# Mutating an antibody Fv against a YgiT-type zinc finger domain protein

The target was a YgiT-type zinc finger domain protein from the Terrabacteria group.

Target sequence: MFRCQKCKKWLKNITTETDVVYDGTIYHATNVPAKICPECGKITIYEIIQERIVQYATQRNVKNIDYAECENEEASASQLIL

Starting Fv, numbered sequentially along each chain: VH: EVQLVESGGGLVQPGGSLRLSCAASEFTISKYGMSWVRQAPGKGLEWVSVIWKDGSTNYADSVKGRFTISRDNSKNTLYLQMNSLRAEDTGVYYCARVLDNIFNYWGQGTLVTVSS VL: DIQMTQSPSSLSASVGDRVTITCQASQDISSALNWYQQKPGKAPKLLIFDAALLMTGVPSRFSASGSGTDFTFTISSLQPEDIATYYCHQNDSLPWTFGQGTRLEIK

Predicted complex (target, then binder):
Amino acid sequence: MFRCQKCKKWLKNITTETDVVYDGTIYHATNVPAKICPECGKITIYEIIQERIVQYATQRNVKNIDYAECENEEASASQLIL
Amino acid sequence: EVQLVESGGGLVQPGGSLRLSCAASEFTISKYGMSWVRQAPGKGLEWVSVIWKDGSTNYADSVKGRFTISRDNSKNTLYLQMNSLRAEDTGVYYCARVLDNIFNYWGQGTLVTVSS
Amino acid sequence: DIQMTQSPSSLSASVGDRVTITCQASQDISSALNWYQQKPGKAPKLLIFDAALLMTGVPSRFSASGSGTDFTFTISSLQPEDIATYYCHQNDSLPWTFGQGTRLEIK
Repeated sequence: MFRCQKCKKWLKNITTETDVVYDGTIYHATNVPAKICPECGKITIYEIIQERIVQYATQRNVKNIDYAECENEEASASQLIL
Repeated sequence: EVQLVESGGGLVQPGGSLRLSCAASEFTISKYGMSWVRQAPGKGLEWVSVIWKDGSTNYADSVKGRFTISRDNSKNTLYLQMNSLRAEDTGVYYCARVLDNIFNYWGQGTLVTVSS
Repeated sequence: DIQMTQSPSSLSASVGDRVTITCQASQDISSALNWYQQKPGKAPKLLIFDAALLMTGVPSRFSASGSGTDFTFTISSLQPEDIATYYCHQNDSLPWTFGQGTRLEIK
């Protein structure tokens, strides 16, 4: 989460690539916000972000996304709310 | 879309009991942590209790021993059994889905009033 | 227990203003800080998690930053629909605790 479960050290923010499996489909995402333990190197990704990867990919009918680009597109669309 | 609907609130005398229900739709309750959060009239939010995916539970000190969180996975429903109610338990009780220890979906709440 | 202190408790601003709300934790919580919006008569809604990450569908006029003990929430150009009470929430450790809230009104 915010501390490594094993090392108890604060996690650092990084970006990474990851696969998310949902309903038997594998989705791949780049530029994904993640946490890394500076001691053991374990990478964790928020489940909220994993759900978003699937959402972004299915909305676009693709299996590969650039997460940061999807976030920017959503932010631009949100500015148009009347 | 994800929906959470609370029920079971009402007026109760001090020392009484109530059981709150939270019916979930569009997701499987057992795949998430589930929580109760309350709000006294005109006041802020206070976390009450959580039940985790594995069925383990945690409680705020103010309710420990009096409240029990539980779920029925076959009905996709979360419960809060509230015993030995006090005036300070008065408030709106929200059901919330927990993901990453964050409340990412909330119900609309059910009002509990503890008064003579 | 981790105490969360919000400032200010209430705020009045005009449409188009930049609004800033702060939240201070009683101990280091790294980025374990979230922001909720509660409109009158409604349930809270998660806007921002992990100190700075926007939930899907949240307008880009909302932003937040901070780490450790000091956190800031900003609305870059206030809109009428932003009338609400805003809460910070720490999820570093149980018991999870909220700030007392900041009630935002339009002048």

Nothing here was measured at the bench: all structures and effects on binding were computed predictions.

## Mutant 1

VH Lys53 went to Tyr, VL Ser31 to Met and VL Ala32 to Val. The lysine had formed a salt bridge with target Glu47, the serine had hydrogen-bonded to target Lys35, and the alanine had rested against target Phe2.

Bearing these substitutions, the Fv was predicted to bind far less strongly than the starting sequence, which remained the working design. No reliable pose emerged, so contacts could not explain the loss.

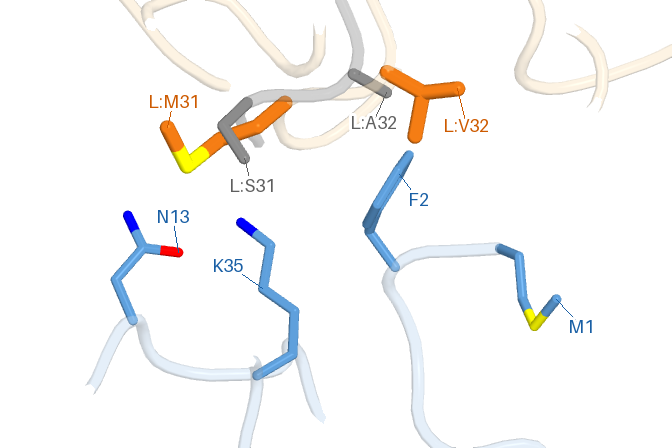
VL Ser31 to Met and Ala32 to Val, with old side chains gray, new ones orange, and target Met1, Phe2, Asn13 and Lys35 blue. In every panel, a dashed line is a polar contact in that particular model; a bond that most other predictions lack is treated as absent in the text.

## Mutant 2

VL Leu54 to Pro was paired with VL Asp92 to Glu. The leucine's backbone had hydrogen-bonded to target Arg52, and the aspartate had made a salt bridge with target Arg3.

The modeled complex suggested tighter binding, and this became the working design. Proline kept the backbone bond, while glutamate left Arg3 to lie against target Trp10. VH Leu99 also lost touch with target Glu51. The new packing or a stiffer loop may have helped, but neither mutation was tried alone.

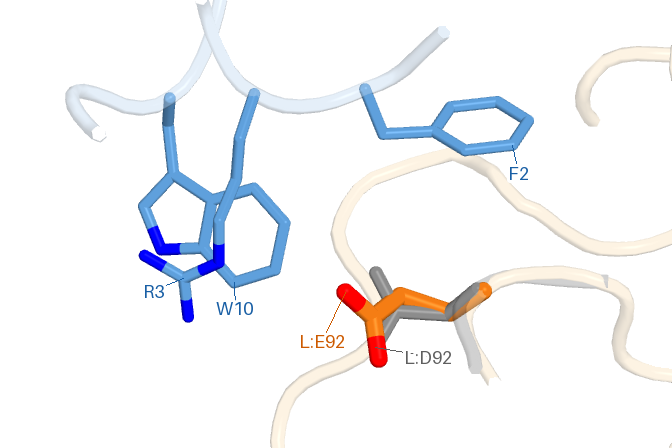
VL Asp92 to Glu beside target Phe2, Arg3 and Trp10.

## Mutant 3

VL Ser31, the hydrogen-bond partner of target Lys35, was changed to Ala.

This was expected to leave the Fv less able to bind, and it was dropped. Alanine only grazed target Phe2 and Lys35. Since it is essentially serine without the hydroxyl, the missing hydrogen bond was the likely cost.

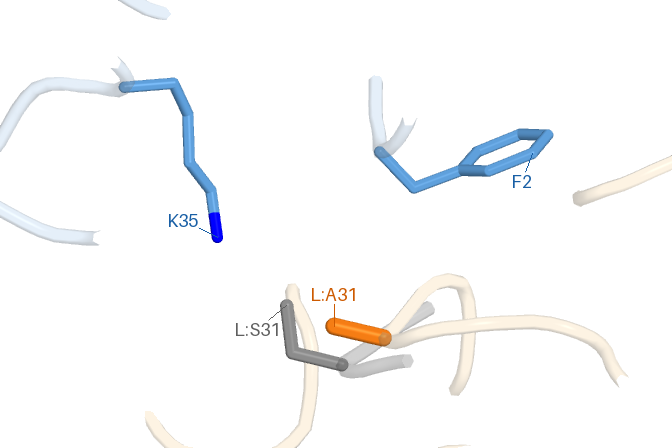
VL Ser31 to Ala beside target Phe2 and Lys35.

## Mutant 4

This mutant combined VH Asp100 to Tyr, VL Ser31 to Asn and VL Pro54 to Phe. The aspartate had sat against target Tyr46 and the like-charged Glu47, hydrogen-bonding to the backbone of Glu47 and Ile48. The serine had bonded to target Lys35, and the proline's backbone to target Arg52.

Swapped into the working design, the mutations severely impaired predicted binding and were discarded. The complex could not be modeled with confidence. Carboxylates are good acceptors for backbone NH groups, so losing VH Asp100 was one plausible cause.

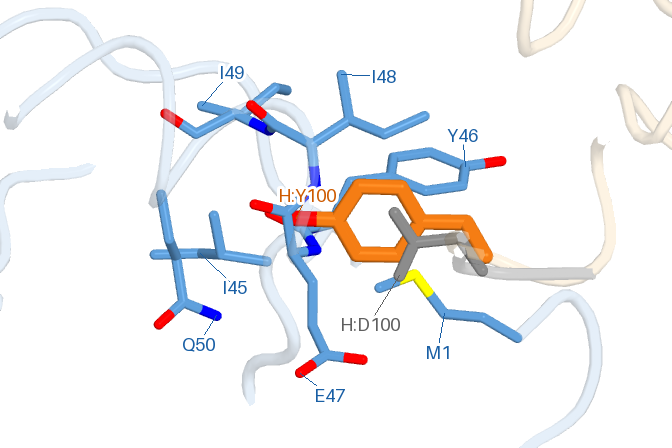
VH Asp100 to Tyr, overlaid on the earlier design's pose near target Tyr46, Glu47 and Ile48.

## Mutant 5

VL Glu92, which lay against target Trp10, went to Leu.

With this substitution, the Fv was predicted to bind more strongly, and leucine joined the working design. It contacted both Phe2 and Trp10 on the target, whose rings probably suited a nonpolar neighbor better than a carboxylate. Elsewhere, VL Thr56 gained a hydrogen bond to target Tyr56 and contact with Glu74.

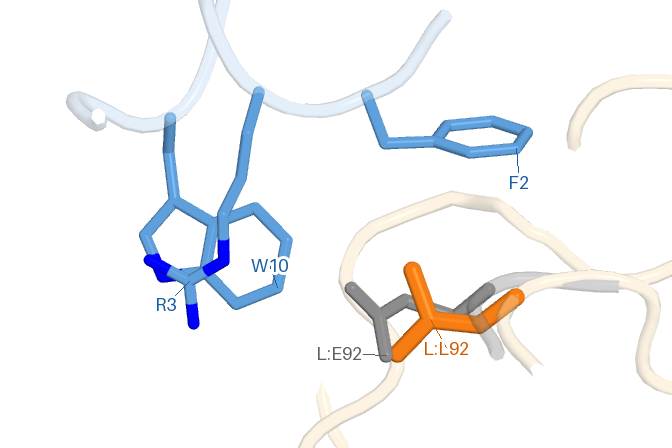
VL Glu92 to Leu beside target Phe2, Arg3 and Trp10.

## Mutant 6

VL Leu92, in contact with target Phe2 and Trp10, was changed to Tyr.

Modeling suggested looser binding than in the working design, so leucine stayed. Tyrosine reached the same rings, but target Phe2 lost contact with VL Asn91 and met VL Ser30 instead. The larger, more rigid side chain may have fitted this patch less comfortably.

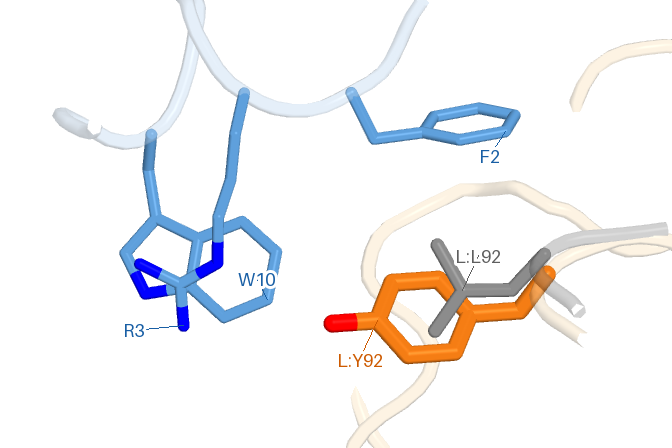
VL Leu92 to Tyr beside target Phe2, Arg3 and Trp10.

## Mutant 7

VH Leu99 went to His, VL Ala32 to Trp and VL Asn91 to Leu. The leucine had leaned on target Glu47 and Ile48, and both VL residues on target Phe2.

The mutant was computed to be far less able to bind and was set aside. Histidine hydrogen-bonded to Glu47 but left Ile48, tryptophan spread over target Met1, Phe2 and Lys35, and VL Leu91 hardly reached Phe2. Hydrogen bonds from VH Tyr32 to target Glu51 and from VH Asp100 to the Ile48 backbone also disappeared. The bulky tryptophan may have shifted the interface, though its effect was not isolated.

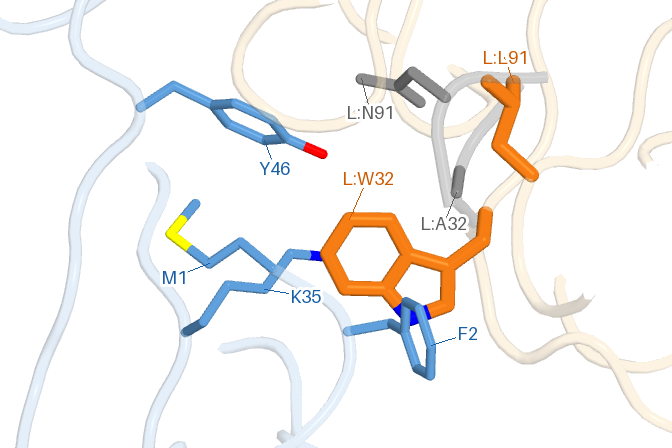
VL Ala32 to Trp and Asn91 to Leu among target Met1, Phe2, Lys35 and Tyr46.

## Mutant 8

In VL, Ser31 went to Gln, Ala32 to Thr and Pro54 to Leu. The serine had bonded to target Lys35 and the alanine had touched target Phe2, while in this working design the proline only brushed target Glu71.

Together, the changes impaired modeled binding and were not kept. Glutamine bonded to target Asn13 instead of Lys35, threonine stayed against Phe2, and leucine's backbone bonded to target Arg52. VL Leu53 lost contact with target Pro33, and VL Gly57 its backbone bond to target Ser78. Giving up Lys35 may have contributed, as in mutant 3.

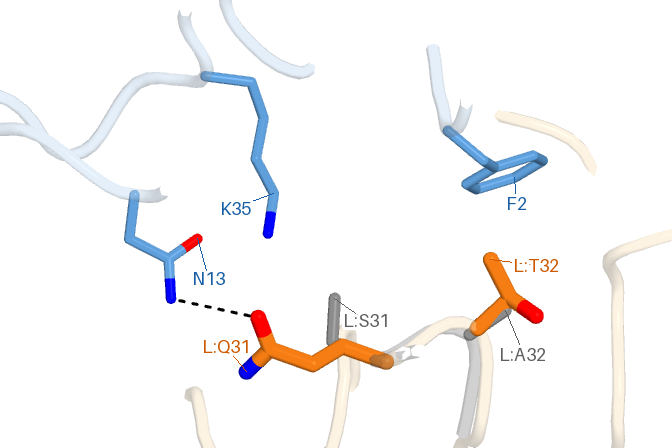
VL Ser31 to Gln and Ala32 to Thr near target Phe2, Asn13 and Lys35.

## Mutant 9

VH Leu99 to Asp came with VL Phe49 to Leu and VL Leu92 to Met. On the target, the first position had contacted Glu47 and Ile48, the second Tyr46, Ile48 and Ile49, and the third Phe2 and Trp10.

Carrying all three, the Fv was predicted to bind much less strongly, and the working design stood. Methionine kept both aromatic contacts, but VL Leu49 fell short of target Ile49, and the aspartate sat near target Glu51. Charge repulsion and thinner hydrophobic packing were both reasonable suspects.

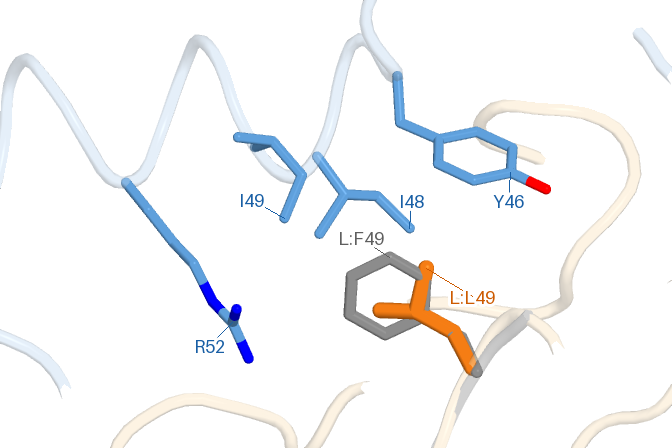
VL Phe49 to Leu beside target Tyr46, Ile48, Ile49 and Arg52.

## Mutant 10

VL Ser30 went to Leu and VL Thr56 to Phe. The serine had touched target Trp10. The threonine had hydrogen-bonded to target Arg52 and Tyr56 and also contacted Glu74.

The modeled complex pointed to looser binding, so neither was retained. Leucine still touched Trp10, while phenylalanine lay against Arg52 and Glu74 without the hydrogen bonds. VL Asn91 lost target Phe2, VL Leu92 lost Trp10, and VH Tyr32 lost its bond to target Glu51. Either crowding around Trp10 or a nonpolar ring among polar partners could have been responsible.

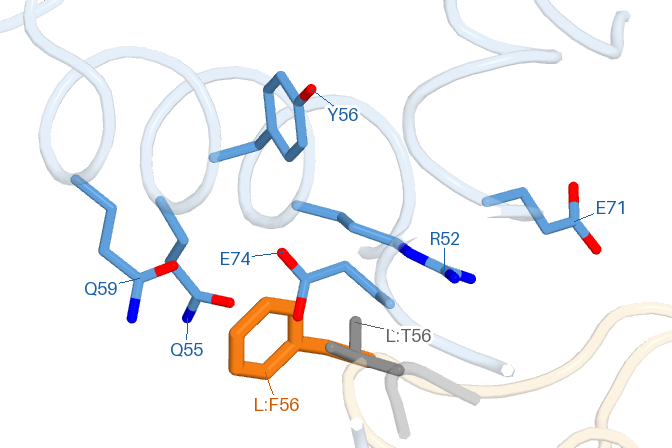
VL Thr56 to Phe among target Arg52, Gln55, Tyr56, Gln59 and Glu74.

## Mutant 11

VL Asp50 was changed to Glu. It had formed a salt bridge with target Lys35 and had both touched and hydrogen-bonded to target Tyr46.

This was expected to leave the Fv far less able to bind, and aspartate stayed. Glutamate made all the same interactions, and only the contact between VL Leu53 and target Pro33 vanished. That hardly explained so large a drop, though the site may have had little room for an extra methylene.

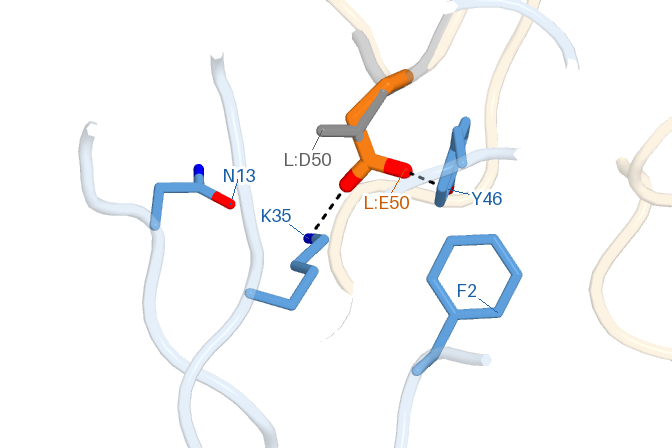
VL Asp50 to Glu near target Phe2, Asn13, Lys35 and Tyr46.

## Mutant 12

VL Ser31, hydrogen-bonded to target Lys35, went to Thr.

Placed in the working design, the change left predicted binding about the same, and serine was retained. Threonine preserved the bond to Lys35. Taken with the alanine mutant, this suggested that the hydroxyl mattered and an added methyl was tolerated.

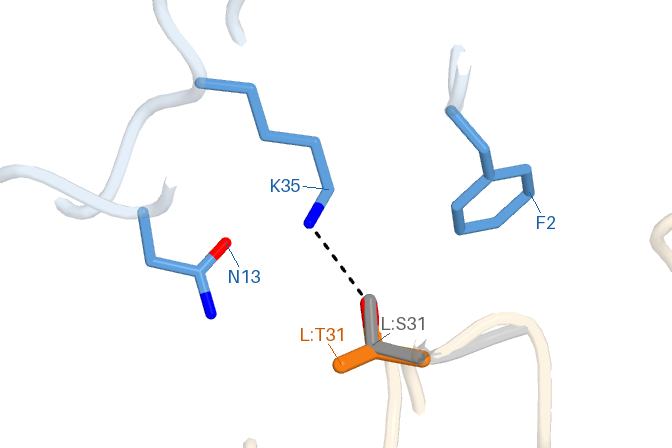
VL Ser31 to Thr near target Phe2, Asn13 and Lys35.

## Mutant 13

VH Leu99, resting on target Glu47 and Ile48, was changed to Phe.

Bearing this substitution, the Fv was computed to bind about as strongly, and the working design was unchanged. The ring kept both contacts and reached target Glu51. However, VH Tyr32 lost its bond to that glutamate, and VL Thr56 lost packing against target Tyr56 and Glu74, so gains and losses may have canceled.

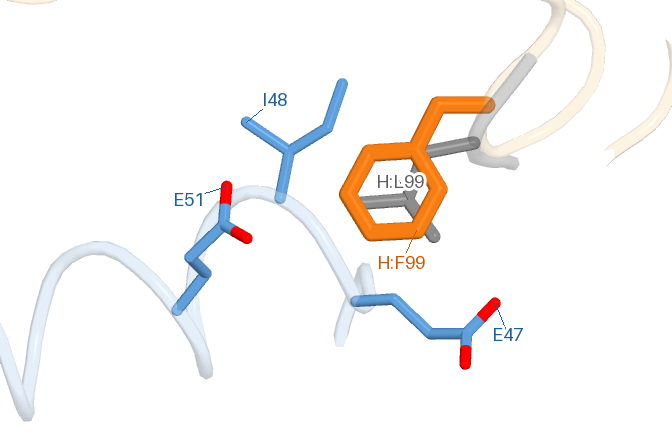
VH Leu99 to Phe beside target Glu47, Ile48 and Glu51.

## Mutant 14

In VL, Ser31 went to Asp, Ala32 to Gly and Leu53 to Phe. Their target partners had been Lys35, Phe2 and Pro33, respectively.

The model suggested much looser binding, and the mutant was dropped. Aspartate formed a salt bridge with Lys35 and a hydrogen bond to target Asn13, phenylalanine stayed on Pro33, and glycine scarcely met Phe2. Lost packing or a floppier loop might have outweighed the new polar contacts, but the three effects could not be separated.

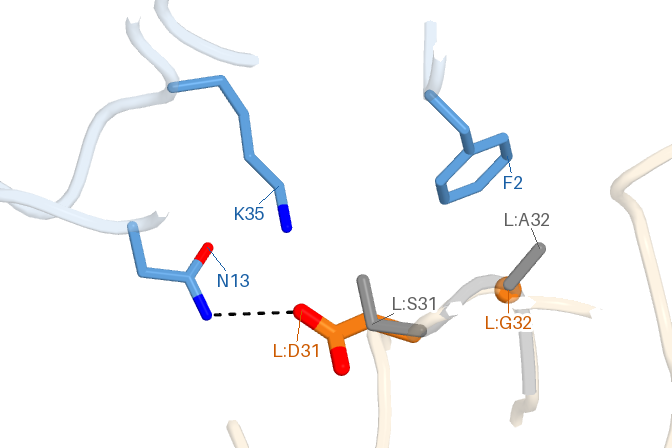
VL Ser31 to Asp and Ala32 to Gly near target Phe2, Asn13 and Lys35.

## Mutant 15

In VL, Asp28 went to Asn, Thr56 to Arg and Ser93 to Gly. The aspartate had only skimmed target Trp10, and the serine had no lasting target contact. The threonine had bonded to target Arg52 and Tyr56 and touched Glu74.

The mutant was predicted to be better able to bind and became the working design. Arginine lay along target Arg52 and Tyr56, hydrogen-bonded to Gln55 and Gln59, and formed a salt bridge with Glu74. The other two positions gained no contacts, making arginine's reach and charge the likeliest explanation, although it was never tried alone.

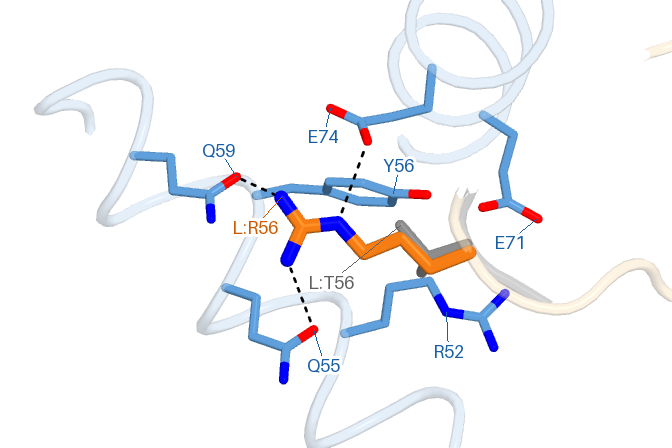
VL Thr56 to Arg among target Arg52, Gln55, Tyr56, Gln59 and Glu74.

## Mutant 16

VL Phe49, a framework residue covering target Tyr46, Ile48 and Ile49, went to Gly.

Introduced into the working design, this greatly impaired predicted binding, so phenylalanine stayed. Glycine made no stable contact with the target. VL Leu53 picked up target Ile49, but apparently could not replace the ring on this hydrophobic surface.

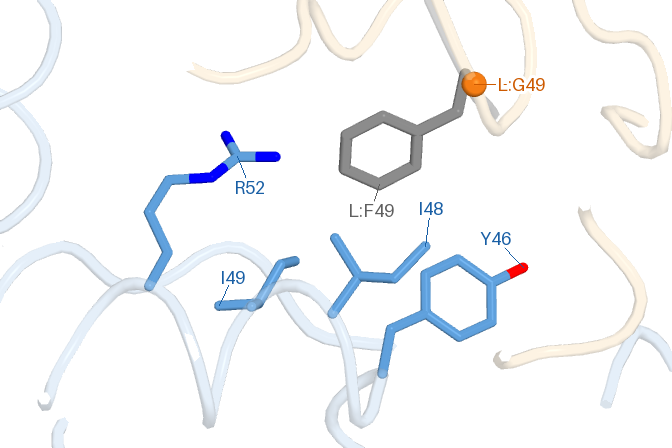
VL Phe49 to Gly beside target Tyr46, Ile48, Ile49 and Arg52.

## Mutant 17

In VL, Ser31 went to Leu, Asp50 to Lys and Pro54 to Glu. The serine and aspartate had both engaged target Lys35, the aspartate had also bonded to target Tyr46, and the proline's backbone had bonded to target Arg52.

With these substitutions, the Fv was predicted to bind far less strongly, and none was kept. There was no trustworthy pose to inspect. Putting a positive charge beside Lys35 while removing its partners was a plausible cause.

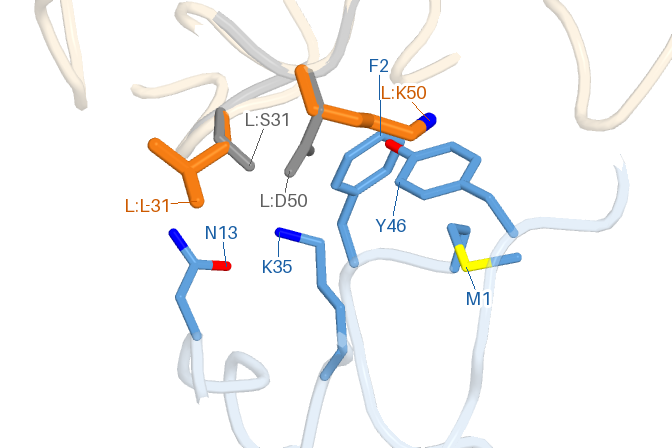
VL Asp50 to Lys and Ser31 to Leu, overlaid on the earlier design's pose near target Phe2, Asn13, Lys35 and Tyr46.

## The final design and what the target wants

Mutant 15 was the best design, with far better predicted binding than the start and a confidently modeled interface. Its mutations were all in VL: Asp28 to Asn, Leu54 to Pro, Thr56 to Arg, Asp92 to Leu and Ser93 to Gly.

Final Fv: VH: EVQLVESGGGLVQPGGSLRLSCAASEFTISKYGMSWVRQAPGKGLEWVSVIWKDGSTNYADSVKGRFTISRDNSKNTLYLQMNSLRAEDTGVYYCARVLDNIFNYWGQGTLVTVSS VL: DIQMTQSPSSLSASVGDRVTITCQASQNISSALNWYQQKPGKAPKLLIFDAALPMRGVPSRFSASGSGTDFTFTISSLQPEDIATYYCHQNLGLPWTFGQGTRLEIK

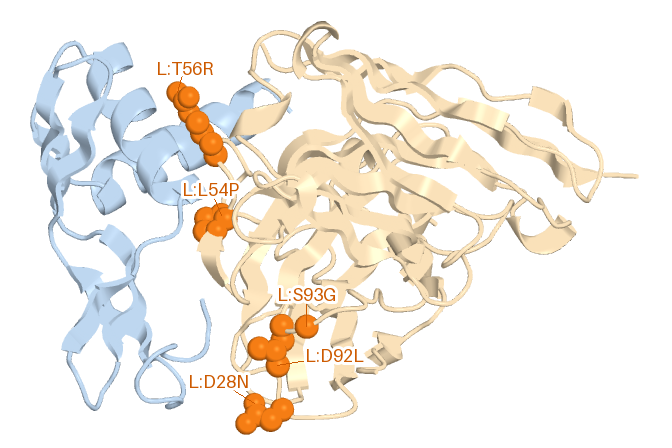
The whole final complex, with the target pale blue, the Fv pale orange and side chains that differ from the start as orange spheres.

The predictions favored nonpolar cover for two target patches. Around target Tyr46, Ile48 and Ile49, that meant the ring of VL Phe49, supported by VL Met55, VH Ile102 and either Leu or Phe at VH 99. At target Phe2 and Trp10, it meant Leu at VL 92 rather than Glu or Tyr, alongside VL Ser30, Ala32 and Asn91.

Target Lys35 was best served in the models by short polar partners: Asp at VL 50 and Ser or Thr at VL 31. Arg at VL 56 appeared to suit target Gln55, Gln59 and Glu74, though it arrived with other mutations. The best design also kept VH Asp100 on the target backbone at Glu47 and Ile48, and VH Tyr32 and Arg97 on target Glu51.

The predictions argued most clearly against lengthening VL Asp50, stripping the side chain from VL Phe49 or removing the hydroxyl at VL 31. Resizing VL Ala32, replacing VH Asp100 and placing like charges beside target Lys35 or Glu51 also looked unfavorable, but only on the evidence of combined mutations.